Refining a helical minibinder against a DUF2935 protein

The site on this target, a DUF2935 domain-containing protein from Tumebacillus, posed a mixed chemical problem. Its helices displayed acidic and basic side chains alongside aromatic rings and aliphatic patches. A binder had to cover the nonpolar surface while leaving charged groups with either a partner or access to water.

Target sequence: MHLSHYGSKVPLRLLDEVEFWKRQENEHTVVIQTLAPDLEPKYKEALSKWGEAFAQVDGLATRYLEVIVRSGDRISEHNKQCVLHLLDVSLHQSQLFIHFLHVLKNSSNAPSMSNPVVRIVLDHIRRESEYFIGAVEGVLVKK

Starting binder, 72 residues folded into two helices: DEDDEEVIKFAKKLLERMDEWKEKIREKRDKRYDSGGDGEEVYKKLKEENRELQKFMRLFQIYLIIIAKMLN

A model of the two together, with the target as the first chain:
């Protein structure tokens, strides 16, 4: 996949999606722990590590956005490849998070995980990560 | 319990309102990309619109936490 096959604003559009949604996914890890403070330690530790990983991708997306804005149409081929790699990492990371949320919802024995509102919010959080994947794929299909 | 069912319905309705608001703000963002213009100005407007959406999503998240605690 080559960014040169897309319109000139597509890298900006893609990085904006990554920056916004990785920040949201990071905040979701905090929301989950606030809703279910009695989660088993292994799940709390995993959520903290997910949050750190999302923050790292968010930070890279912000930095690449600044590079692209400053470069205009003069972005180097190296930086184009960096953007593509970040995008691939970002999509794969969200897929893994979706699988983690499924495991958490079905395997945790924490009393909070029996709360139907907590379970509804977990489902919504999962669908938000699915939305991100769909939004990026939709941009790649369009010019 | 009927009270629990009403709390659950309210939580679902609140999430629907969150989604509606998110889509309205995202539509504004998409129109900005379509309108063209200077990349730096587009970037600044996107950041403003993203901040607005983040504020609303955080507010809804606070309400959802409160609602969850009503069942405990």
């Amino acid at each position: 996949m080559h960014l040169s096959h897309y319109g000139s604003k597509v890298p900006l559009r893609l990085l904006d999606e990554v920056e916004f949604w990785k920040r949201q996914e990071n905040e979701h890890t905090v929301v989950i722990q606030t809703l279910a403070p009695d989660l088993e330690p292994k799940y709390k530790e995993a959520l903290s590590k997910w949050g750190e990983a999302f923050a790292q991708v968010d930070g890279l997306a912000t930095r690449y956005l600044e590079v692209i804005v400053r470069s205009g149409d003069r972005i180097s081929e190296h930086n184009k490849q960096c953007v593509l790699h970040l995008l691939d990492v970002s999509l794969h990371q969200s897929q893994l998070f979706i699988h983690f949320l499924h495991v958490l919802k079905n395997s945790s024995n924490a009393p909070s995980m029996s709360n139907p509102v907590v379970r509804i919010v977990l489902d919504h959080i999962r669908r938000e990560s699915e939305y991100f994947i769909g939004a990026v794929e939709g941009v790649l299909v369009k010019k | 319990d009927e009270d629990d069912e009403e709390v659950i319905k309210f939580a679902k309705k609140l999430l629907e309102r969150m989604d509606e608001w998110k889509e309205k703000i995202r539509e504004k963002r998409d129109k900005r990309y379509d309108s063209g213009g200077d990349g730096e100005e587009v970037y600044k407007k996107l950041k403003e619109e993203n901040r607005e959406l983040q504020k609303f999503m955080r507010l809804f998240q606070i309400y959802l936490i409160i609602i969850a605690k009503m069942l405990n």

All structures and binding effects here were model predictions, and experiments might show something different. Each variant was made from the baseline, meaning the best design up to that point, and compared with it. Changed residues always belonged to the binder, and their contact partners to the target.

1. Glu23Asp shortened an acidic side chain on the first helix that had hydrogen-bonded to target Tyr131. The change was predicted to be roughly binding-neutral, and the starting design remained the baseline. Asp23, one methylene shorter, made no lasting contact with the target, suggesting that the original hydrogen bond contributed little.

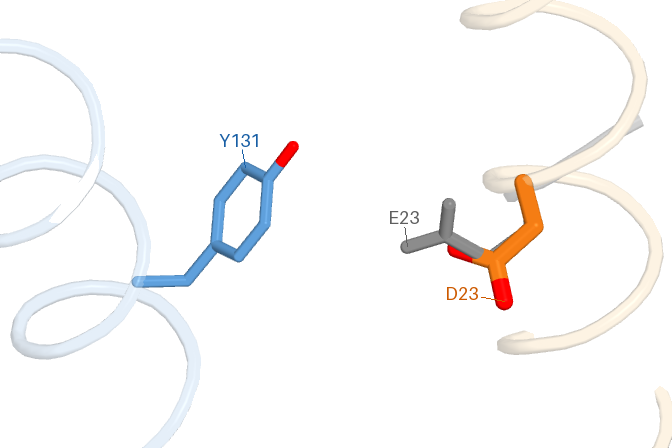
Glu23Asp near target Tyr131, with the old side chain in gray, the new one in orange and target residues in blue. In every panel, a dashed line is a polar contact in that particular model; the description keeps to bonds found in a majority of the models.

2. Leu64Asp put a charge on the second helix where leucine had rested against target Val121. In the model, it strongly disfavored complex formation and was discarded. Asp64 still lay against Val121, so the likely cost was stripping water from a carboxylate beside a hydrocarbon side chain that offered no compensating hydrogen bond.

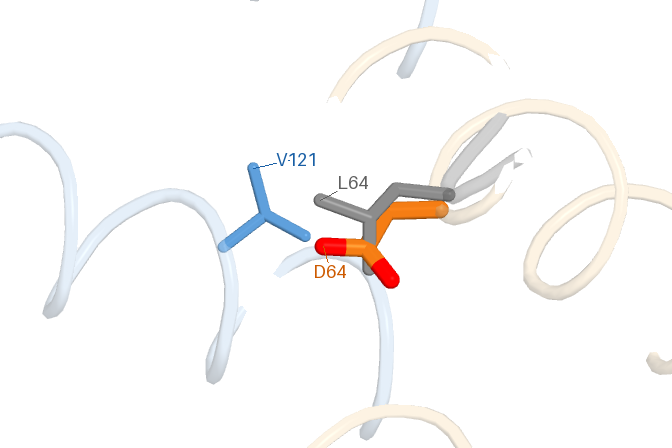
Leu64Asp beside target Val121.

3. Asp19Tyr replaced a first-helix acid that sat close to the similarly charged target Glu128. After this change, the binder was expected to show about the same affinity as the baseline, which stood. Tyr19 hydrogen-bonded to target His124 and lay against both His124 and Arg127, while binder Gln61 lost contact with target Val31. Removing an apparent repulsion evidently did not guarantee a net benefit.

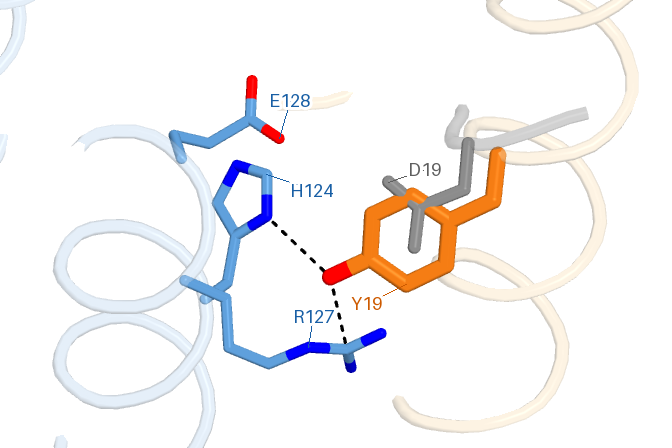
Asp19Tyr with target His124, Arg127 and Glu128.

4. Met57Lys introduced a positive charge on the second helix, where methionine had touched target Phe20 and Gln24. Tighter binding was computed, and this variant became the baseline. Lys57 gave up Phe20 but kept Gln24, adding a hydrogen bond to target His28 and a salt bridge to Glu128. Lysine probably suited this spot because its long chain ended in a charge that complemented the nearby acid. That apparently outweighed the hydrogen bonds lost by binder Tyr33 and Asn72.

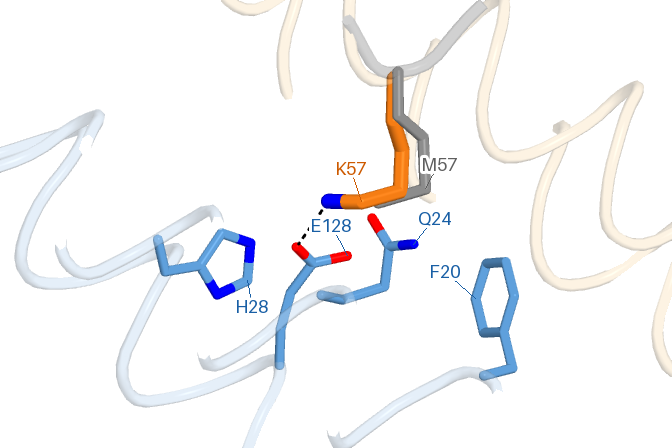
Met57Lys among target Phe20, Gln24, His28 and Glu128.

5. Ala68Glu enlarged a residue near the end of the second helix that had contacted target Val117 and formed a backbone hydrogen bond with Asn115. Taken on its own, it appeared to disfavor predicted binding heavily and was not kept. Glu68 met target Leu35, Val117 and Val118, and the backbone bond disappeared. A larger, charged group probably fitted poorly into this close, nonpolar space.

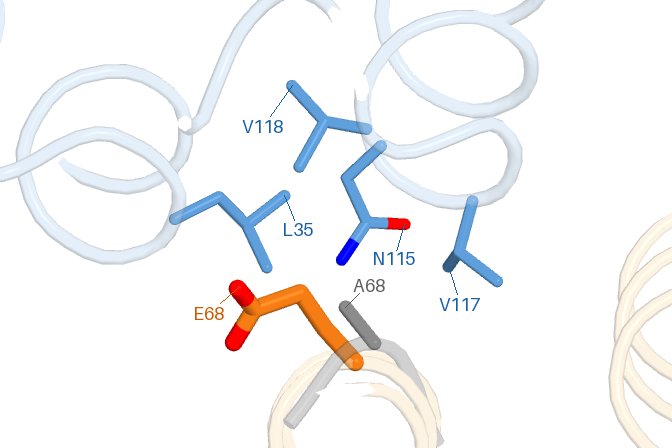
Ala68Glu with target Leu35, Asn115, Val117 and Val118.

6. Ile65Ala trimmed a second-helix side chain that had nestled against target Thr34 and Leu35. This was a large predicted loss for binding, so isoleucine stayed. Ala65 only grazed those residues. Its methyl group presumably could not replace the nonpolar surface that the branched isoleucine had buried.

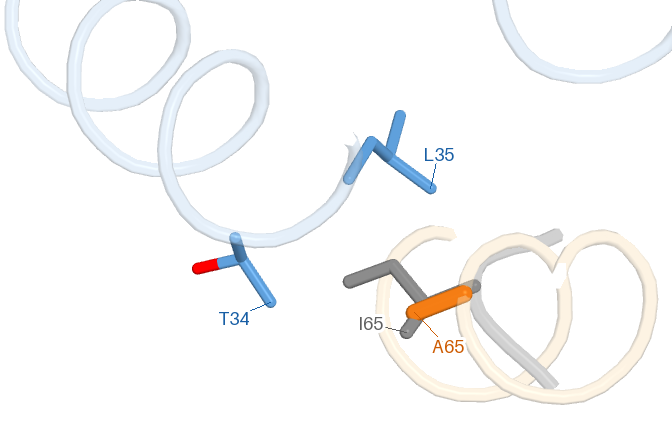
Ile65Ala facing target Thr34 and Leu35.

7. Ala68Tyr placed an aromatic ring where alanine had touched target Val117 and made its backbone bond with Asn115. The prediction was that it strongly disfavored complex formation, and alanine was retained. Tyr68 reached target Leu35, Asn115 and Val118 and hydrogen-bonded to Ser112, but lost Val117 and the backbone bond. Since both glutamate and uncharged tyrosine fared badly, bulk seemed the shared problem.

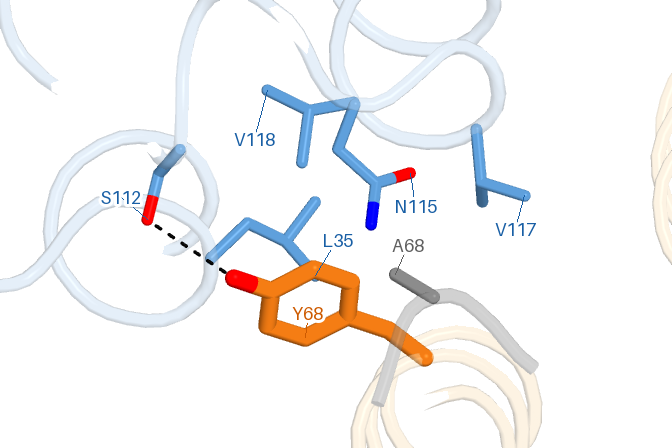
Ala68Tyr with target Leu35, Ser112, Asn115, Val117 and Val118.

8. Ala11Ile added nonpolar bulk to a first-helix residue that sat against target Val117. The resulting binder showed a large loss in modelled affinity relative to the baseline and was set aside. Ile11 still touched Val117, but binder Ile67 no longer did, and binder Leu15 lost target Ile120. The branched side chain may have wedged apart surfaces that alanine allowed to meet.

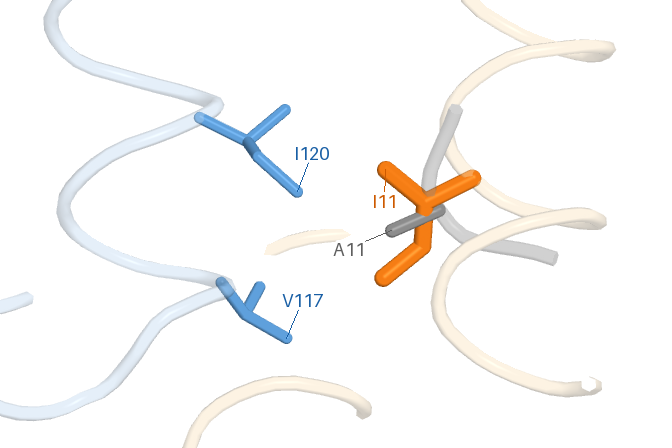
Ala11Ile near target Val117 and Ile120.

9. Arg58Gln removed a second-helix charge that had formed a salt bridge with target Glu27. Computed binding was essentially unaltered, and arginine stayed. Gln58 hydrogen-bonded to the same glutamate, which suggested that a neutral polar partner served about as well as a charged one.

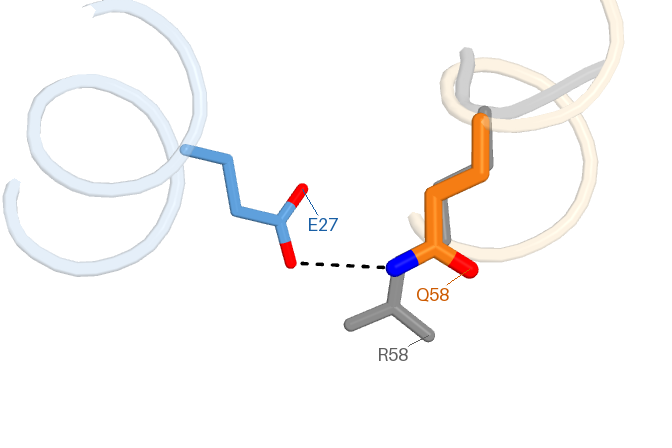
Arg58Gln beside target Glu27.

10. Val7Ser/Lys47Trp altered both helices, where Val7 had brushed target Val117 and Lys47 had formed a salt bridge with target Glu19. Taken together, the changes appeared to disfavor modelled binding severely, and neither was kept. Neither Ser7 nor Trp47 held a steady target contact, and binder Arg29 lost a salt bridge to target Glu17. Lost charge pairing or reduced nonpolar cover near Val117 could have been responsible, but the variant did not separate them.

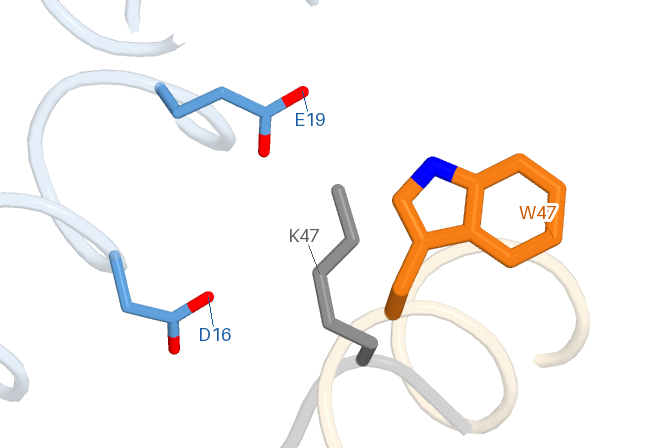
Lys47Trp with target Asp16 and Glu19.

11. Gln61Tyr put a ring on the second helix where glutamine had leaned on target Val31. It was a predicted gain for binding and joined Lys57 in the baseline. Tyr61 kept Val31, extended to target His28 and Val121, and hydrogen-bonded to His28. A flat aromatic side chain plausibly filled this partly nonpolar, partly polar space better than flexible glutamine.

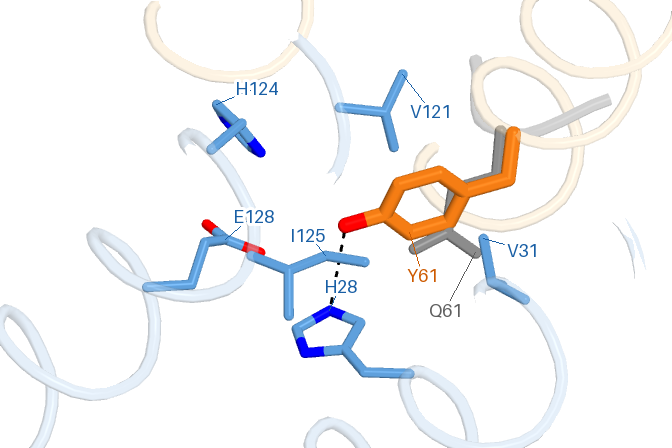
Gln61Tyr among target His28, Val31, Val121, His124, Ile125 and Glu128.

12. Tyr33Phe/Tyr61His exchanged a ring on each helix. Tyr33 had touched target Leu12 and Arg13, while Tyr61 had engaged His28, Val31 and Val121. The pair likely left modelled complex formation unaffected and was not adopted. Phe33 lay against target Lys9 and Arg13, and His61 retained only Val31. Unless the changes offset each other, a ring at position 61 may have mattered more than the hydrogen bond to His28.

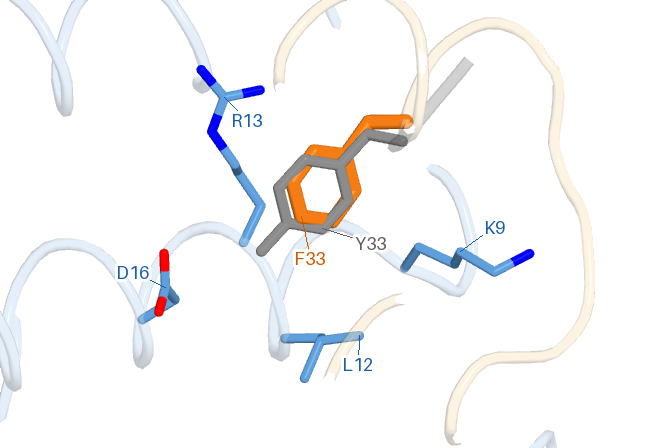
Tyr33Phe with target Lys9, Leu12, Arg13 and Asp16.

13. Arg29Lys/Val42Leu made a conservative change in each helix. Arg29 had formed salt bridges with target Asp16 and Glu17, and Val42 had touched target Leu12. Afterward, the binder was predicted to gain affinity over the baseline, and both changes were carried forward. Leu42 stayed against Leu12, while Lys29 kept the bridges and also lay against target Arg13 despite their like charges. Elsewhere, binder Met18 gained contact with target His124 and binder Tyr61 hydrogen-bonded to it, as binder Asp19 lost its bond there. A subtle improvement in fit was possible, but the contacts gave no clear explanation, and neither change could be credited alone.

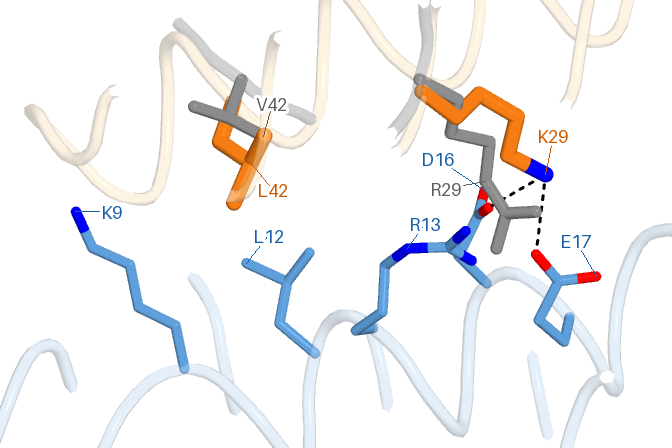
Arg29Lys/Val42Leu with target Lys9, Leu12, Arg13, Asp16 and Glu17.

14. Glu48Lys reversed the charge of a second-helix residue that had no persistent target contact. Binding was computed to be about the same, and the baseline stood. Lys48 also found no partner, probably lying too far from the target for its charge to matter much.

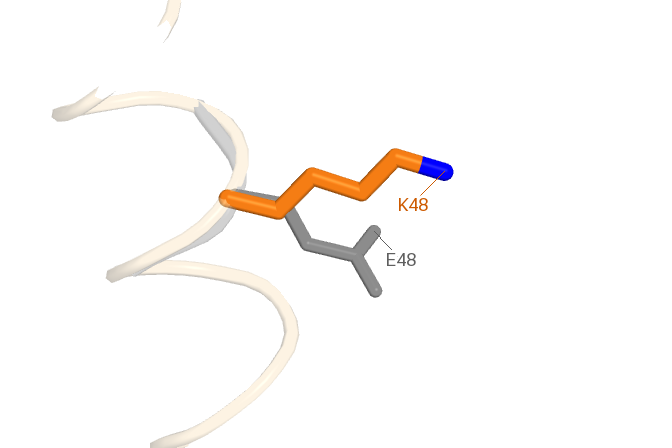
Glu48Lys, with no target residue near enough to be drawn.

15. Lys22Arg/Arg26Met changed two basic residues on the first helix. Lys22 had contacted target Trp21 and Tyr131 and paired with Glu128, whereas Arg26 had only skimmed Arg13, Tyr131, Gly134 and Ala135. Taken as a pair, the changes appeared binding-neutral in the prediction and were left out. Arg22 reproduced the lysine's contacts, and Met26 settled against Tyr131. Preserving the charge at position 22 may have preserved most of what this region offered.

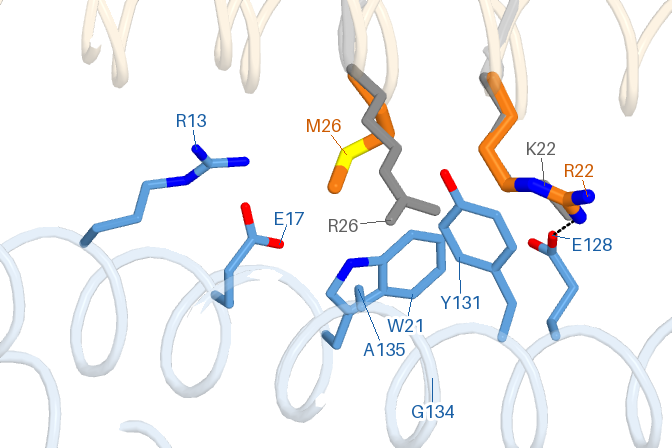
Lys22Arg/Arg26Met with target residues including Trp21, Glu128 and Tyr131.

16. Tyr33Phe/Leu71Ile removed a hydroxyl from the ring beside target Lys9 and Arg13, and reshaped a second-helix residue that had covered target Asn115, Pro116 and Val117. The pair was predicted to be binding-neutral and was not retained. Phe33 added target Val10 and Lys143, while Ile71 lost Val117. Either both changes were mild or their effects cancelled.

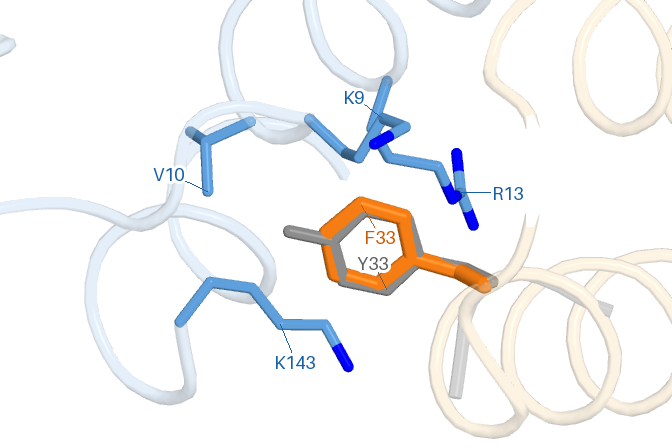
Tyr33Phe near target Lys9, Val10, Arg13 and Lys143.

17. Gly39Ala/Glu40Tyr enlarged neighbors at the start of the second helix. Gly39 had scarcely reached target Lys9 and Leu12, and Glu40 had rested on target Val69. By prediction, complex formation was likely unaffected, so the baseline held. Ala39 made only glancing contacts, and Tyr40 still lay on Val69. The added bulk apparently found little more surface to bury.

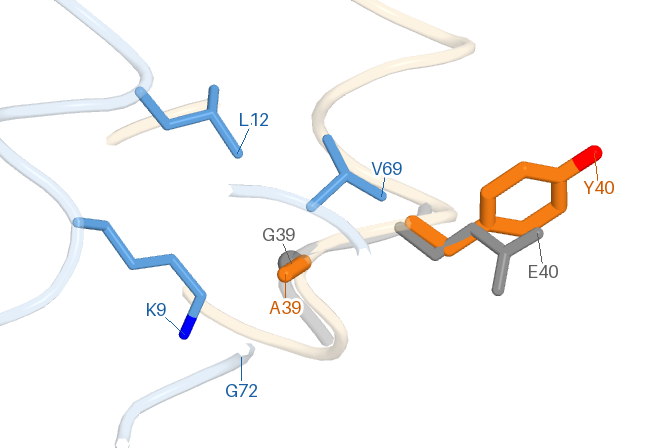
Gly39Ala/Glu40Tyr with target Lys9, Leu12, Val69 and Gly72.

18. Tyr43Arg replaced a second-helix ring that had lain across target Leu65 and Val69. After the change, expected affinity was on a par with the baseline, and tyrosine stayed. Arg43 kept those contacts and formed a salt bridge with target Glu19, but binder Lys47 lost its own bridge to that acid. One ion pair seemed simply to have replaced another.

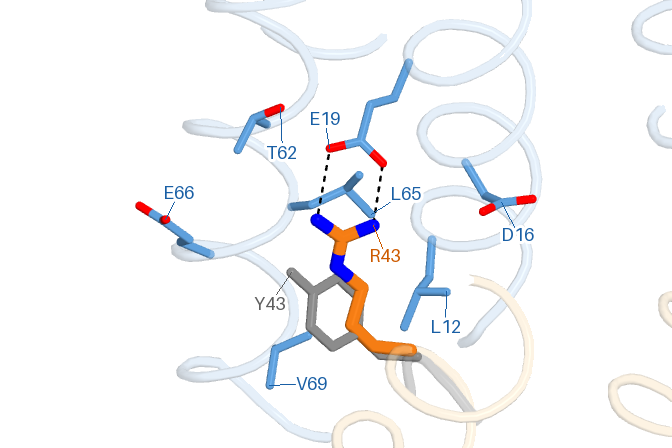
Tyr43Arg with target residues including Glu19, Leu65 and Val69.

19. Tyr33His put a smaller, more polar ring where tyrosine had met target Lys9 and Arg13. Computed binding was practically unaltered, and the change was not kept. His33 held those contacts and added target Val10, while binder Tyr61 lost its hold on target His124. As with phenylalanine, a different ring seemed able to lie along these long basic side chains.

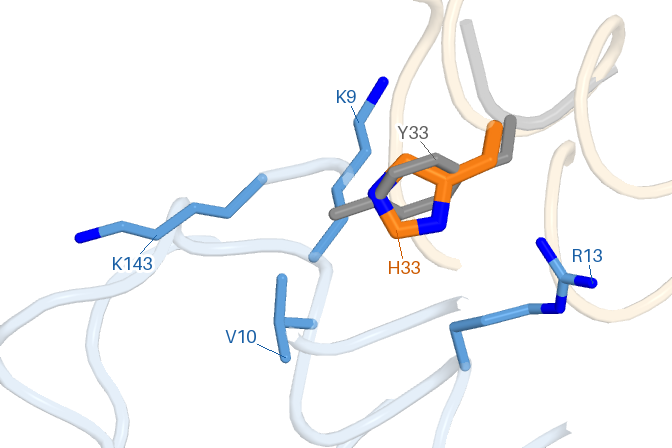
Tyr33His beside target Lys9, Val10, Arg13 and Lys143.

The best design overall was variant 13, which carried Arg29Lys/Val42Leu/Met57Lys/Gln61Tyr. Its predicted binding was far better than that of the starting design, and its interface was modelled with confidence.

Final sequence: DEDDEEVIKFAKKLLERMDEWKEKIREKKDKRYDSGGDGEELYKKLKEENRELQKFKRLFYIYLIIIAKMLN

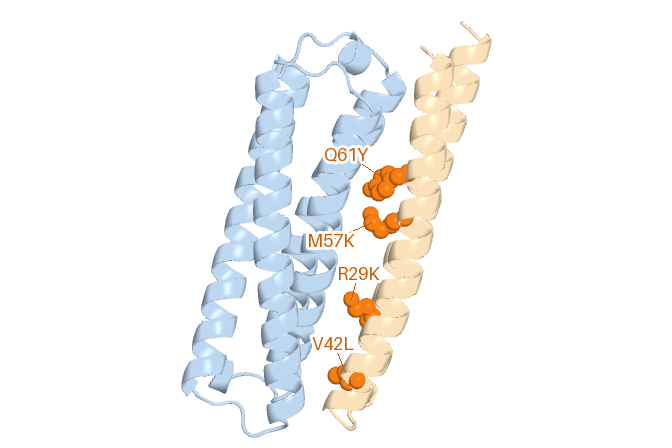
The whole final complex, with the target in pale blue, the binder in pale orange and side chains that differ from the start as orange spheres.

For this target, the predictions favored a close nonpolar fit where the two ends of the binder met the site. That meant substantial hydrophobic side chains at binder positions 64 and 65, facing target Val121, Thr34 and Leu35, and small alanines at positions 11 and 68, facing target Val117. Added bulk at either alanine, an acid at 64 or a shortened side chain at 65 each carried a large predicted cost.

Toward the middle of the site, the predictions favored lysine at binder position 57, within reach of target Glu128, and an aromatic residue at 61, with tyrosine the best supported, against target His28 and Val31. Farther along, they favored binder Lys29 and Leu42 as a pair, the lysine facing target Asp16 and Glu17 and the leucine facing Leu12. They also favored keeping binder Val7 and Lys47, whose replacement was tested only jointly.

Binder positions 19, 23, 33, 43, 48 and 58 tolerated the single changes tried, even when hydrogen bonds or salt bridges came and went. Overall, the predictions favored preserving the snug nonpolar patch and matching charge and shape beside it, while extra contacts alone were a poor guide to improvement.